# Designing a minibinder against a bacterial CdiI immunity protein

The target is a bacterial CdiI immunity protein domain-containing protein.

Target sequence: MPITNQQVSGHAFLRQMYADSYFPDHVVDRGRAILLRLCERIEAEQPSDLEALYALAQAATEEFNRLEAEFEAAGSEIETVAREVIAEDFWFVASAYGFTDADVEELIATRDW

Starting binder sequence: MSRRQIIAKFLEIAVRLYAKEAGGNYEKFIELLREFFKDKISDKEFEELVKRDEKYIKKKFKKLSQ

Folding the sequences together gives this model.
Amino acid sequence: MPITNQQVSGHAFLRQMYADSYFPDHVVDRGRAILLRLCERIEAEQPSDLEALYALAQAATEEFNRLEAEFEAAGSEIETVAREVIAEDFWFVASAYGFTDADVEELIATRDW
Amino acid sequence: MSRRQIIAKFLEIAVRLYAKEAGGNYEKFIELLREFFKDKISDKEFEELVKRDEKYIKKKFKKLSQ
Repeated sequence: MPITNQQVSGHAFLRQMYADSYFPDHVVDRGRAILLRLCERIEAEQPSDLEALYALAQAATEEFNRLEAEFEAAGSEIETVAREVIAEDFWFVASAYGFTDADVEELIATRDW
Repeated sequence: MSRRQIIAKFLEIAVRLYAKEAGGNYEKFIELLREFFKDKISDKEFEELVKRDEKYIKKKFKKLSQ
């Protein structure tokens, strides 16, 4: 089902990573897909509190853990700049769905990057 | 660049600098990182950093110490 949230539909996920040739577009595409699937899960499951939101976000973060091997295979990595770009979009998602008091560290707590 | 980003960059540098020197000993690795950070952040901030980034630090230690 398509995403219904208009802030999400118009958002340029991972824009700064696409803009930097250090990050191969085809791997960034997979990162964007992770974030879009998180949005779909939030719409479908309608988390009622921060604990439920954090569980969904942390699962998406673990998908990013698995994606790092693909960055590395392409001569790249999720380094400090990429970490902040990804974290900002996790916070954007939380905020877009009304969780403006979410803690970004909890959203990405399961990262190994 | 924010303070959070600066600290994260220092951690990235430190893990690469000291992983092999620790000789496979994770506790020694953490002490090398602590010494690196002594003039950069407080002891309390260092302990919070290690707890927050534990999975990253362990992953990099395993990778870089091989």

All structures and outcomes here are computed predictions, and none has been tested by experiment.

(1) The variant E12N is predicted to bind worse than the starting design, which remains the current lead. Binder Glu12, on helix 1, hydrogen bonds to target Thr80 but lies close to the negative charges of target Glu77 and Glu79. A neutral asparagine should ease that repulsion, although it is shorter and may not reach Thr80. The variant cannot be placed reliably on the target, so the cause is uncertain.

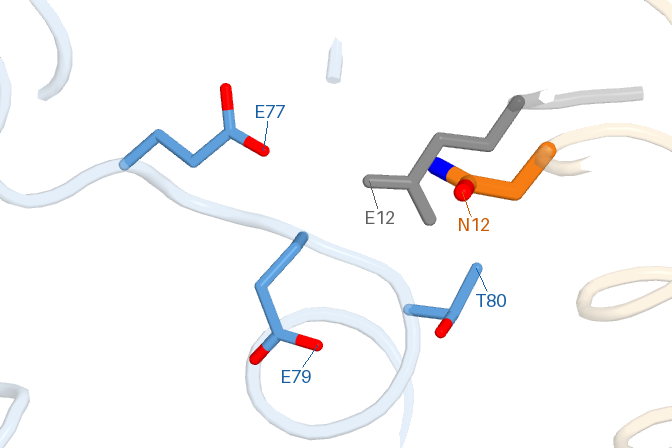
E12N near target Glu77, Glu79 and Thr80, with the old side chain in gray, the new one in orange and target residues in blue. The close-ups each come from a single predicted structure, whose polar contacts are dashed; the text counts only contacts that most of the models share.

(2) With A8W/K59L, predicted affinity falls. Binder Ala8, on helix 1, grazes target Thr80 and Arg83, while binder Lys59, on helix 3, forms salt bridges with target Glu68 and Asp112. No dependable binding geometry emerges for the variant. Leucine cannot make those bridges and tryptophan may be too large for its site, so either edit could be responsible.

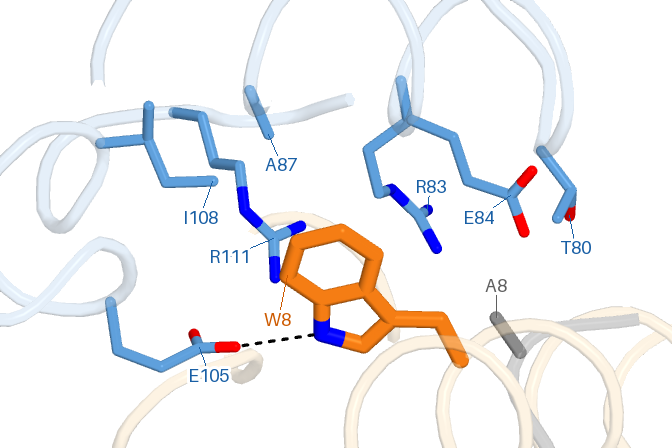
A8W among target residues including Thr80, Arg83 and Glu84.

(3) The pair K55E/K63F is predicted to be harmful. On helix 3 of the current lead, Lys55 rests against target Asp112 and Lys63 pairs with target Glu72. The variant's position on the target is unresolved. A plausible reason is electrostatic: two positive charges leave a face that meets acidic residues, and one becomes a negative charge.

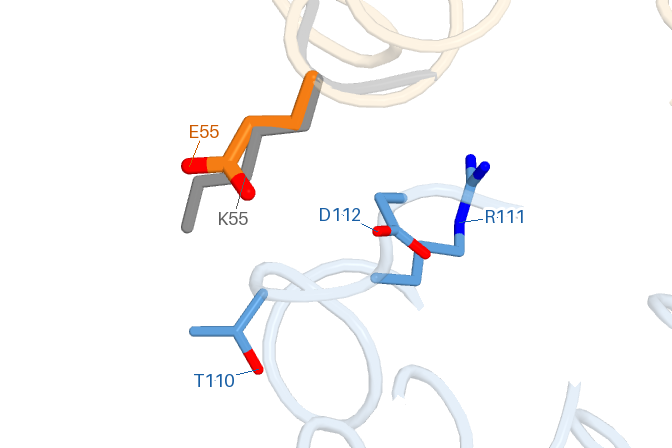
K55E beside target Thr110, Arg111 and Asp112, with the variant laid onto the earlier design's pose.

(4) Predicted affinity falls with the single edit Y56W. Binder Tyr56, on helix 3, lies against target Asp112 and Trp113. Tryptophan keeps the aromatic character but has a larger ring system and no hydroxyl, and the variant has no trustworthy placement. A poorer fit is a reasonable inference, since aromatic side chains are often not interchangeable.

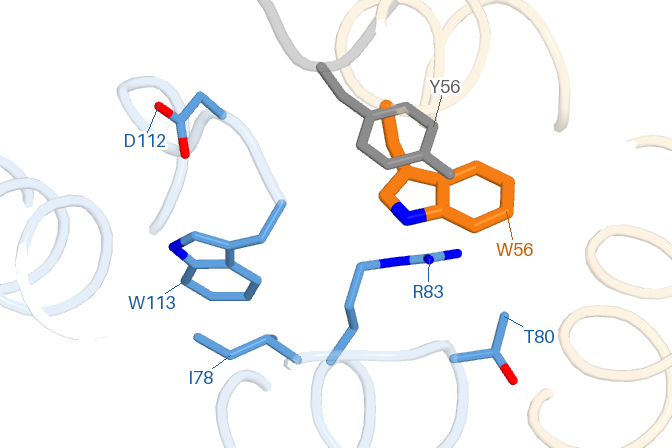
Y56W with target Ile78, Thr80, Arg83, Asp112 and Trp113.

(5) R52Y is predicted to be harmless, leaving affinity about the same, and is not carried forward. Binder Arg52, on helix 3, lies against target Glu105 and forms a salt bridge with it, but also sits near the positive target Arg111. Tyrosine keeps the packing while giving up both the bridge and the repulsion, and binder Arg4 is no longer close to Arg111 either. The gains and losses may roughly cancel, because a salt bridge's value depends on the charges around it.

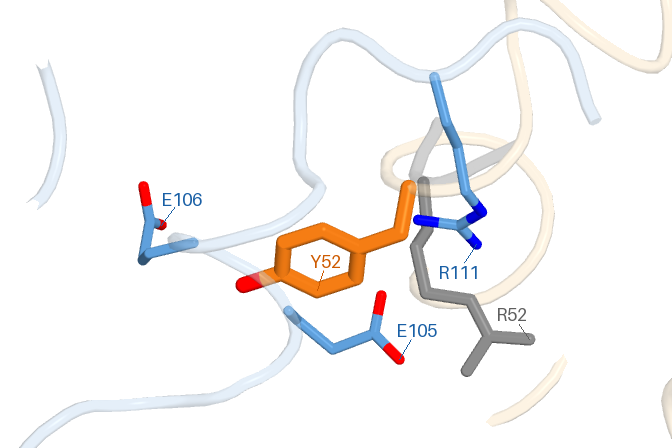
R52Y next to target Glu105, Glu106 and Arg111.

(6) The variant K9L/K59Y is predicted to bind worse. Binder Lys9, on helix 1, only brushes target Thr80, whereas binder Lys59 bridges to target Glu68 and Asp112. The new complex is too uncertain to read contacts from. This result and A8W/K59L both fit a need for positive charge at position 59, but neither isolates it.

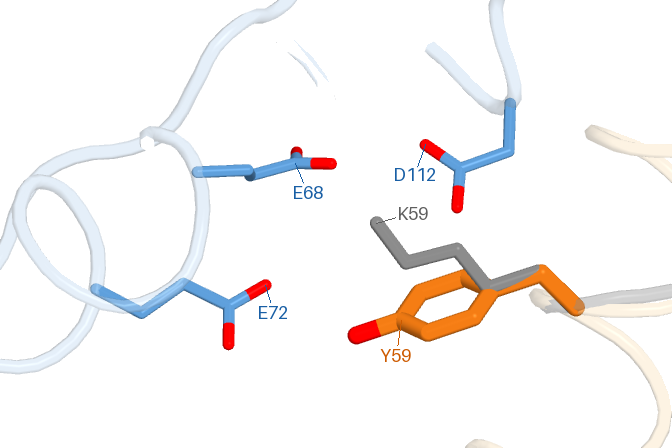
K59Y near target Glu68, Glu72 and Asp112, with the variant overlaid on the earlier design's pose.

(7) R4L/E21K lowers predicted affinity. Both edits are on helix 1, where binder Arg4 forms salt bridges with target Glu84 and Glu105, and binder Glu21 makes no consistent contact with the target. The variant does not settle into a clear binding mode. Losing the arginine's bridges is the likelier cause, even though leucine also removes a like charge from beside target Arg111.

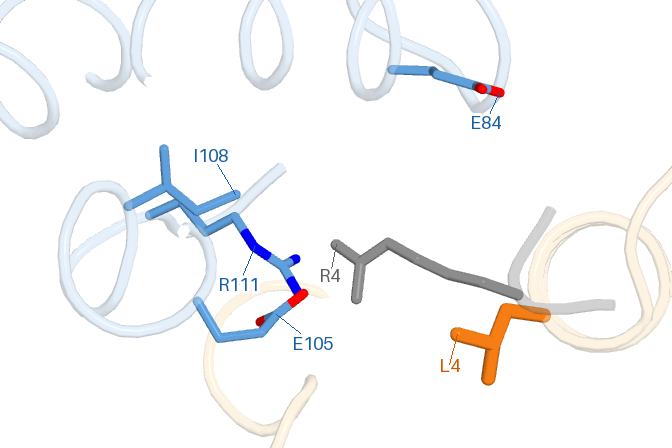
R4L with target Glu84, Glu105, Ile108 and Arg111.

(8) Combining Y56K/K63N is predicted to be harmful. These helix 3 edits remove the ring that lies against target Asp112 and Trp113, along with the charge that pairs with target Glu72. Where the new side chains would sit is unclear. A lysine might seem suited to such acidic surroundings, but it apparently cannot make up for what the two edits take away.

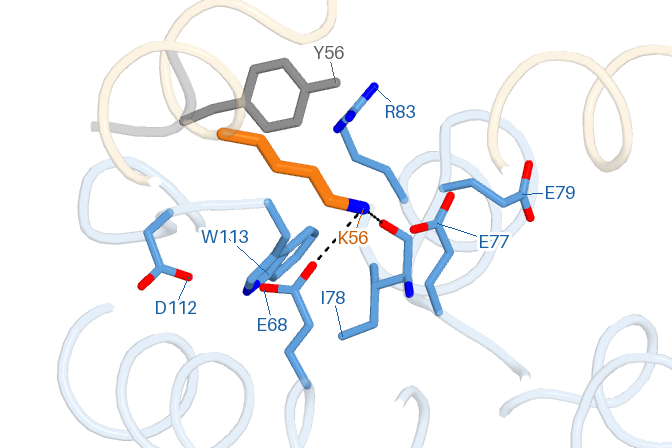
Y56K among target residues including Glu68, Glu77, Asp112 and Trp113.

(9) With K60E, the design is predicted to bind worse. Binder Lys60, on helix 3, has only glancing contact with target Glu77, yet reversing its charge leaves the complex poorly defined. Charges act over a distance, so repulsion from Glu77 and its acidic neighbors is a plausible explanation.

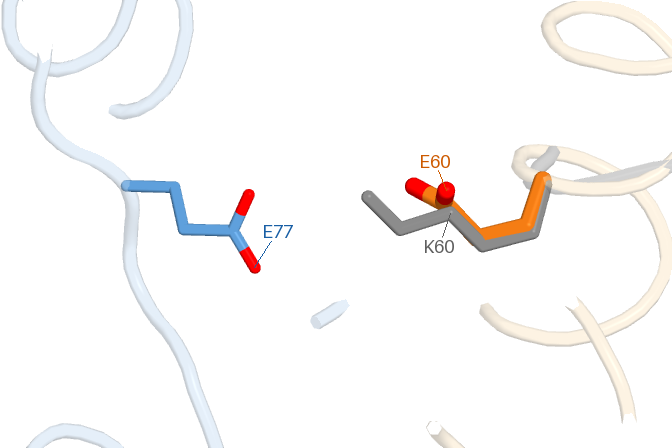
K60E beside target Glu77, with the variant superimposed on the earlier design's pose.

(10) For A8Y/E12R, predicted affinity falls, and the starting design is still the current lead. An arginine at binder position 12 could in principle turn repulsion from target Glu77 and Glu79 into attraction. It arrives, however, with a large ring in place of the small binder Ala8, next to target Thr80 and Arg83. Crowding there could mask any benefit, but no reliable structure is available to separate the effects.

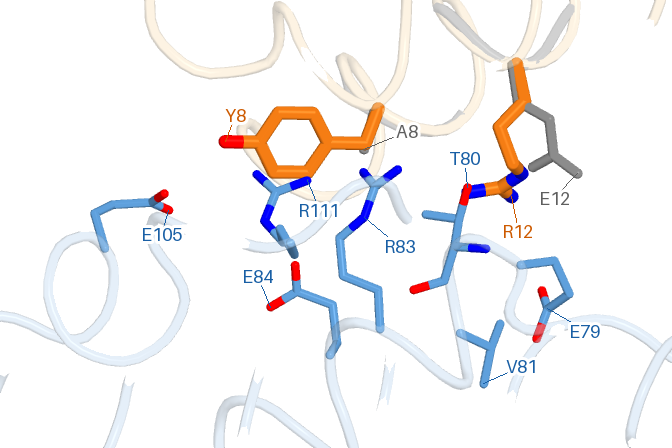
A8Y/E12R near target Glu79, Thr80, Arg83 and Glu84, with the variant laid onto the earlier design's pose.

(11) For Q5Y/D53E, predicted affinity rises, and the variant becomes the current lead. On helix 1, binder Gln5 touches target Glu84, and the tyrosine that replaces it extends the packing to target Thr80. On helix 3, binder Glu53 keeps the salt bridge that aspartate makes with target Arg111, but comes close to the like charge of target Glu105. The contacts suggest that added packing outweighs added repulsion, though neither edit is tested alone.

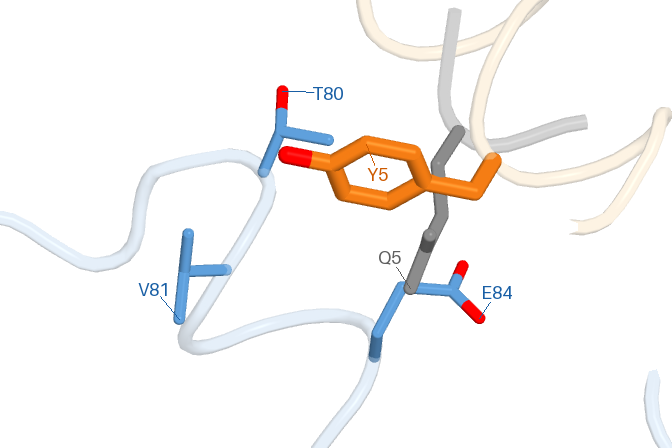
Q5Y with target Thr80, Val81 and Glu84.

(12) The single edit E53H is predicted to bind far better and is carried into the current lead. Where binder Glu53 is drawn toward target Arg111 and repelled by target Glu105, histidine nestles against target Thr80, Arg83 and Glu84 and hydrogen bonds to Glu84. The binder also shifts on the target. Its Tyr5 leaves target Thr80 and gains Gln16 and Val85, its Arg4 gives up the bridge to target Glu105 and lies against Glu84, and its Lys9 loses touch with target Thr80. A largely neutral ring that can both pack and hydrogen bond probably suits this patch of mixed charge better than a carboxylate does. Part of the gain may come from the rearranged interface.

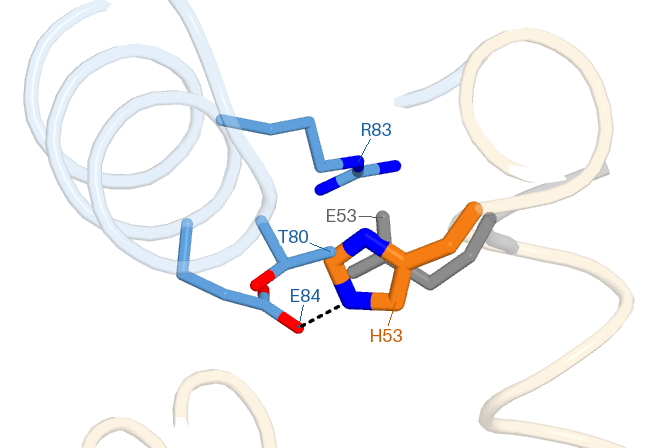
E53H with target Thr80, Arg83 and Glu84, with the old binder laid onto the new pose.

(13) E12L/Y56N is predicted to be harmful. In the shifted complex, binder Glu12 and Tyr56 both lie against target Glu79 and Thr80, and Tyr56 hydrogen bonds to target Glu77. Leucine and asparagine each keep only the contact with Glu79, and the salt bridge from binder Arg16 to Glu77 disappears too. These losses seem to outweigh the relief of removing a negative charge from beside Glu77.

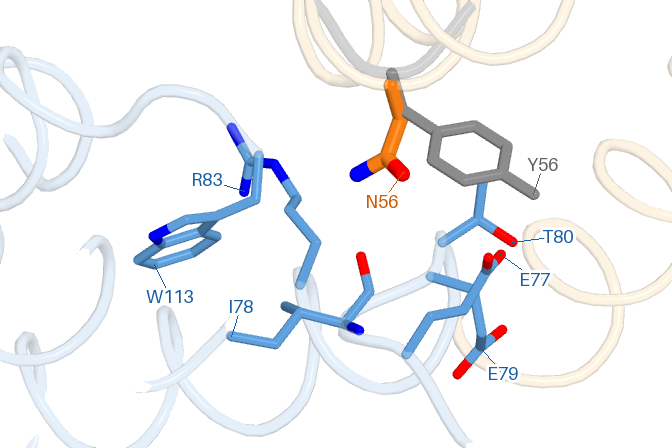
Y56N among target residues including Glu77, Glu79 and Thr80.

(14) Y5L/E12N is predicted to be helpful, and both edits join His53 in the current lead. Binder Leu5 keeps the tyrosine's packing against target Gln16, Glu84 and Val85, while losing its contact and hydrogen bond with target Glu88. Binder Asn12 stays against target Thr80, loses target Glu79 and sheds the repulsion from target Glu77, against which binder Tyr56 now also rests. Charge relief and a neater fit at position 5 could both contribute. E12N alone lowers predicted affinity in the starting design, so its effect may depend on the shifted pose or on its partner edit.

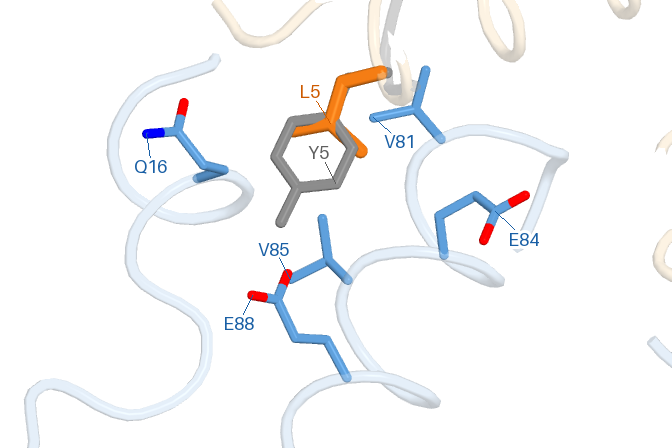
Y5L with target Gln16, Val81, Glu84, Val85 and Glu88.

(15) With R4Y/H53A, predicted affinity falls sharply. In the current lead, binder Arg4 forms salt bridges with target Glu84 and Glu88, and binder His53 lies against target Thr80, Arg83 and Glu84. Tyrosine lacks the charge, alanine lacks the ring and its hydrogen bond, and the variant has no credible docked position. Weakening the hold of both helices on Glu84 at once may explain the size of the drop.

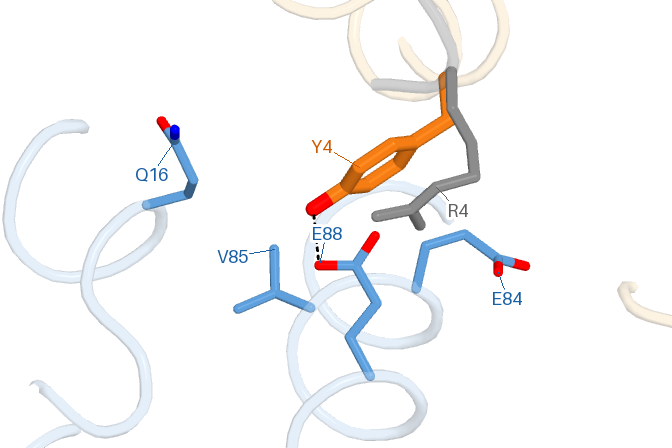
R4Y near target Gln16, Glu84, Val85 and Glu88.

(16) The variant A8L/K59N is predicted to bind far worse. Binder Ala8 fits against target Thr80 and Val81, with a backbone hydrogen bond to Thr80. Leucine keeps these contacts and reaches target Glu84, but binder Arg4 and Leu5 lose their packing there, and Leu5 also loses target Val85. Meanwhile, binder Asn59 only skims target Asp112, whereas lysine hydrogen bonds to its backbone and bridges to target Glu68. New contacts, from binder Lys9 to target Asp20 and from binder Arg52 to Glu84, do not appear to compensate. Displaced neighbors on helix 1 and the lost charge on helix 3 are both plausible causes.

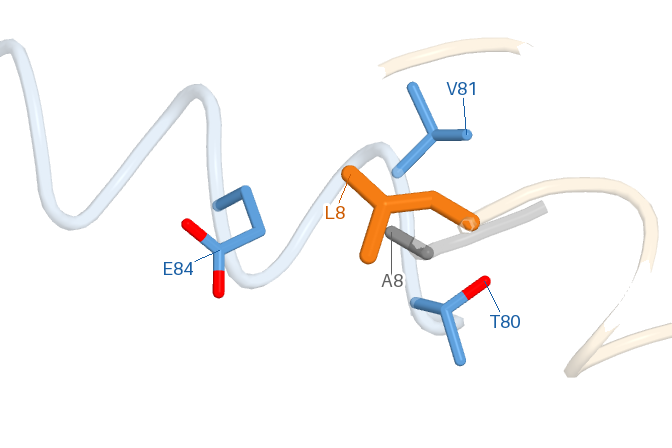
A8L beside target Thr80, Val81 and Glu84.

(17) L5Y/A8M is predicted to be very harmful, so the current lead stands. Binder Met8 keeps alanine's contacts and adds target Glu84. Binder Tyr5 retains target Gln16 but trades Glu84 and Val85 for Val81 and a hydrogen bond to Asp20. Binder Arg4 again loses its packing against Glu84, and target Arg83 gains contacts with binder His53 and Tyr56 while losing binder Arg52. An earlier lead accommodates Tyr5 alongside Ala8, which points to bulk at position 8 as a contributor, though this variant does not isolate it.

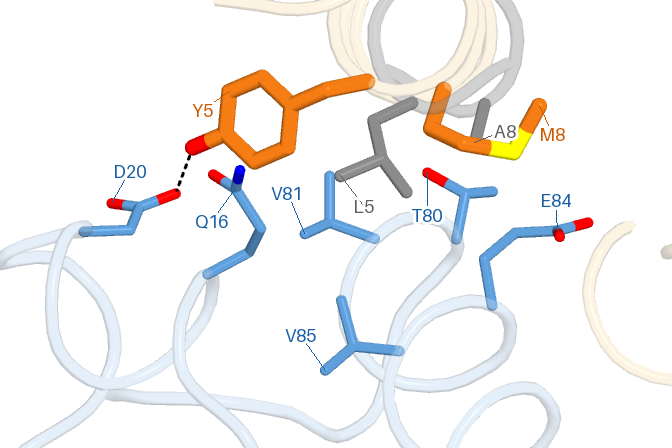
L5Y/A8M with target Gln16, Asp20, Thr80, Val81, Glu84 and Val85.

The best design overall is variant 14, which differs from the start by Q5L/E12N/D53H. It is predicted to bind far better than the starting design, and its interface is modelled with confidence.

Final binder sequence: MSRRLIIAKFLNIAVRLYAKEAGGNYEKFIELLREFFKDKISDKEFEELVKRHEKYIKKKFKKLSQ

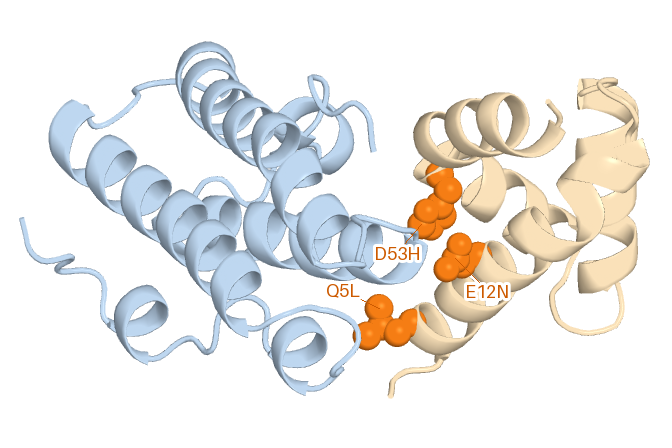
The whole final complex, with the target in pale blue, the binder in pale orange and the side chains that differ from the start as orange spheres.

The predictions favor a binder whose helices 1 and 3 close around target Thr80 and Glu84. The clearest single preference is for histidine over glutamate at binder position 53, where the ring contacts target Thr80, Arg83 and Glu84. On helix 1, the favored combination is a hydrophobic Leu5 against target Gln16, Glu84 and Val85, a small Ala8 against target Thr80 and Val81, and Leu11 and a neutral Asn12 beside Thr80. Tyrosine suits binder position 56, lying along target Glu77, Glu79 and Thr80.

Around this center, the predictions favor positive side chains that meet the target's acids: binder Arg4 with Glu84 and Glu88, binder Arg16 and Lys60 with Glu77, and binder Lys59 with Glu68. Binder Lys55 hydrogen bonds to the target backbone at Ala109 and Arg111. Binder Arg52 bridges to target Glu84, although tyrosine is tolerated there in the starting pose.

The changes to avoid are negative charges at binder positions 55 and 60, loss of the positive charges at 4 and 59, replacement of Tyr56, and large side chains at 8, even when they add contacts. Only the cautions at 56 and 60 have support from single edits, and the rest are inferred from pairs.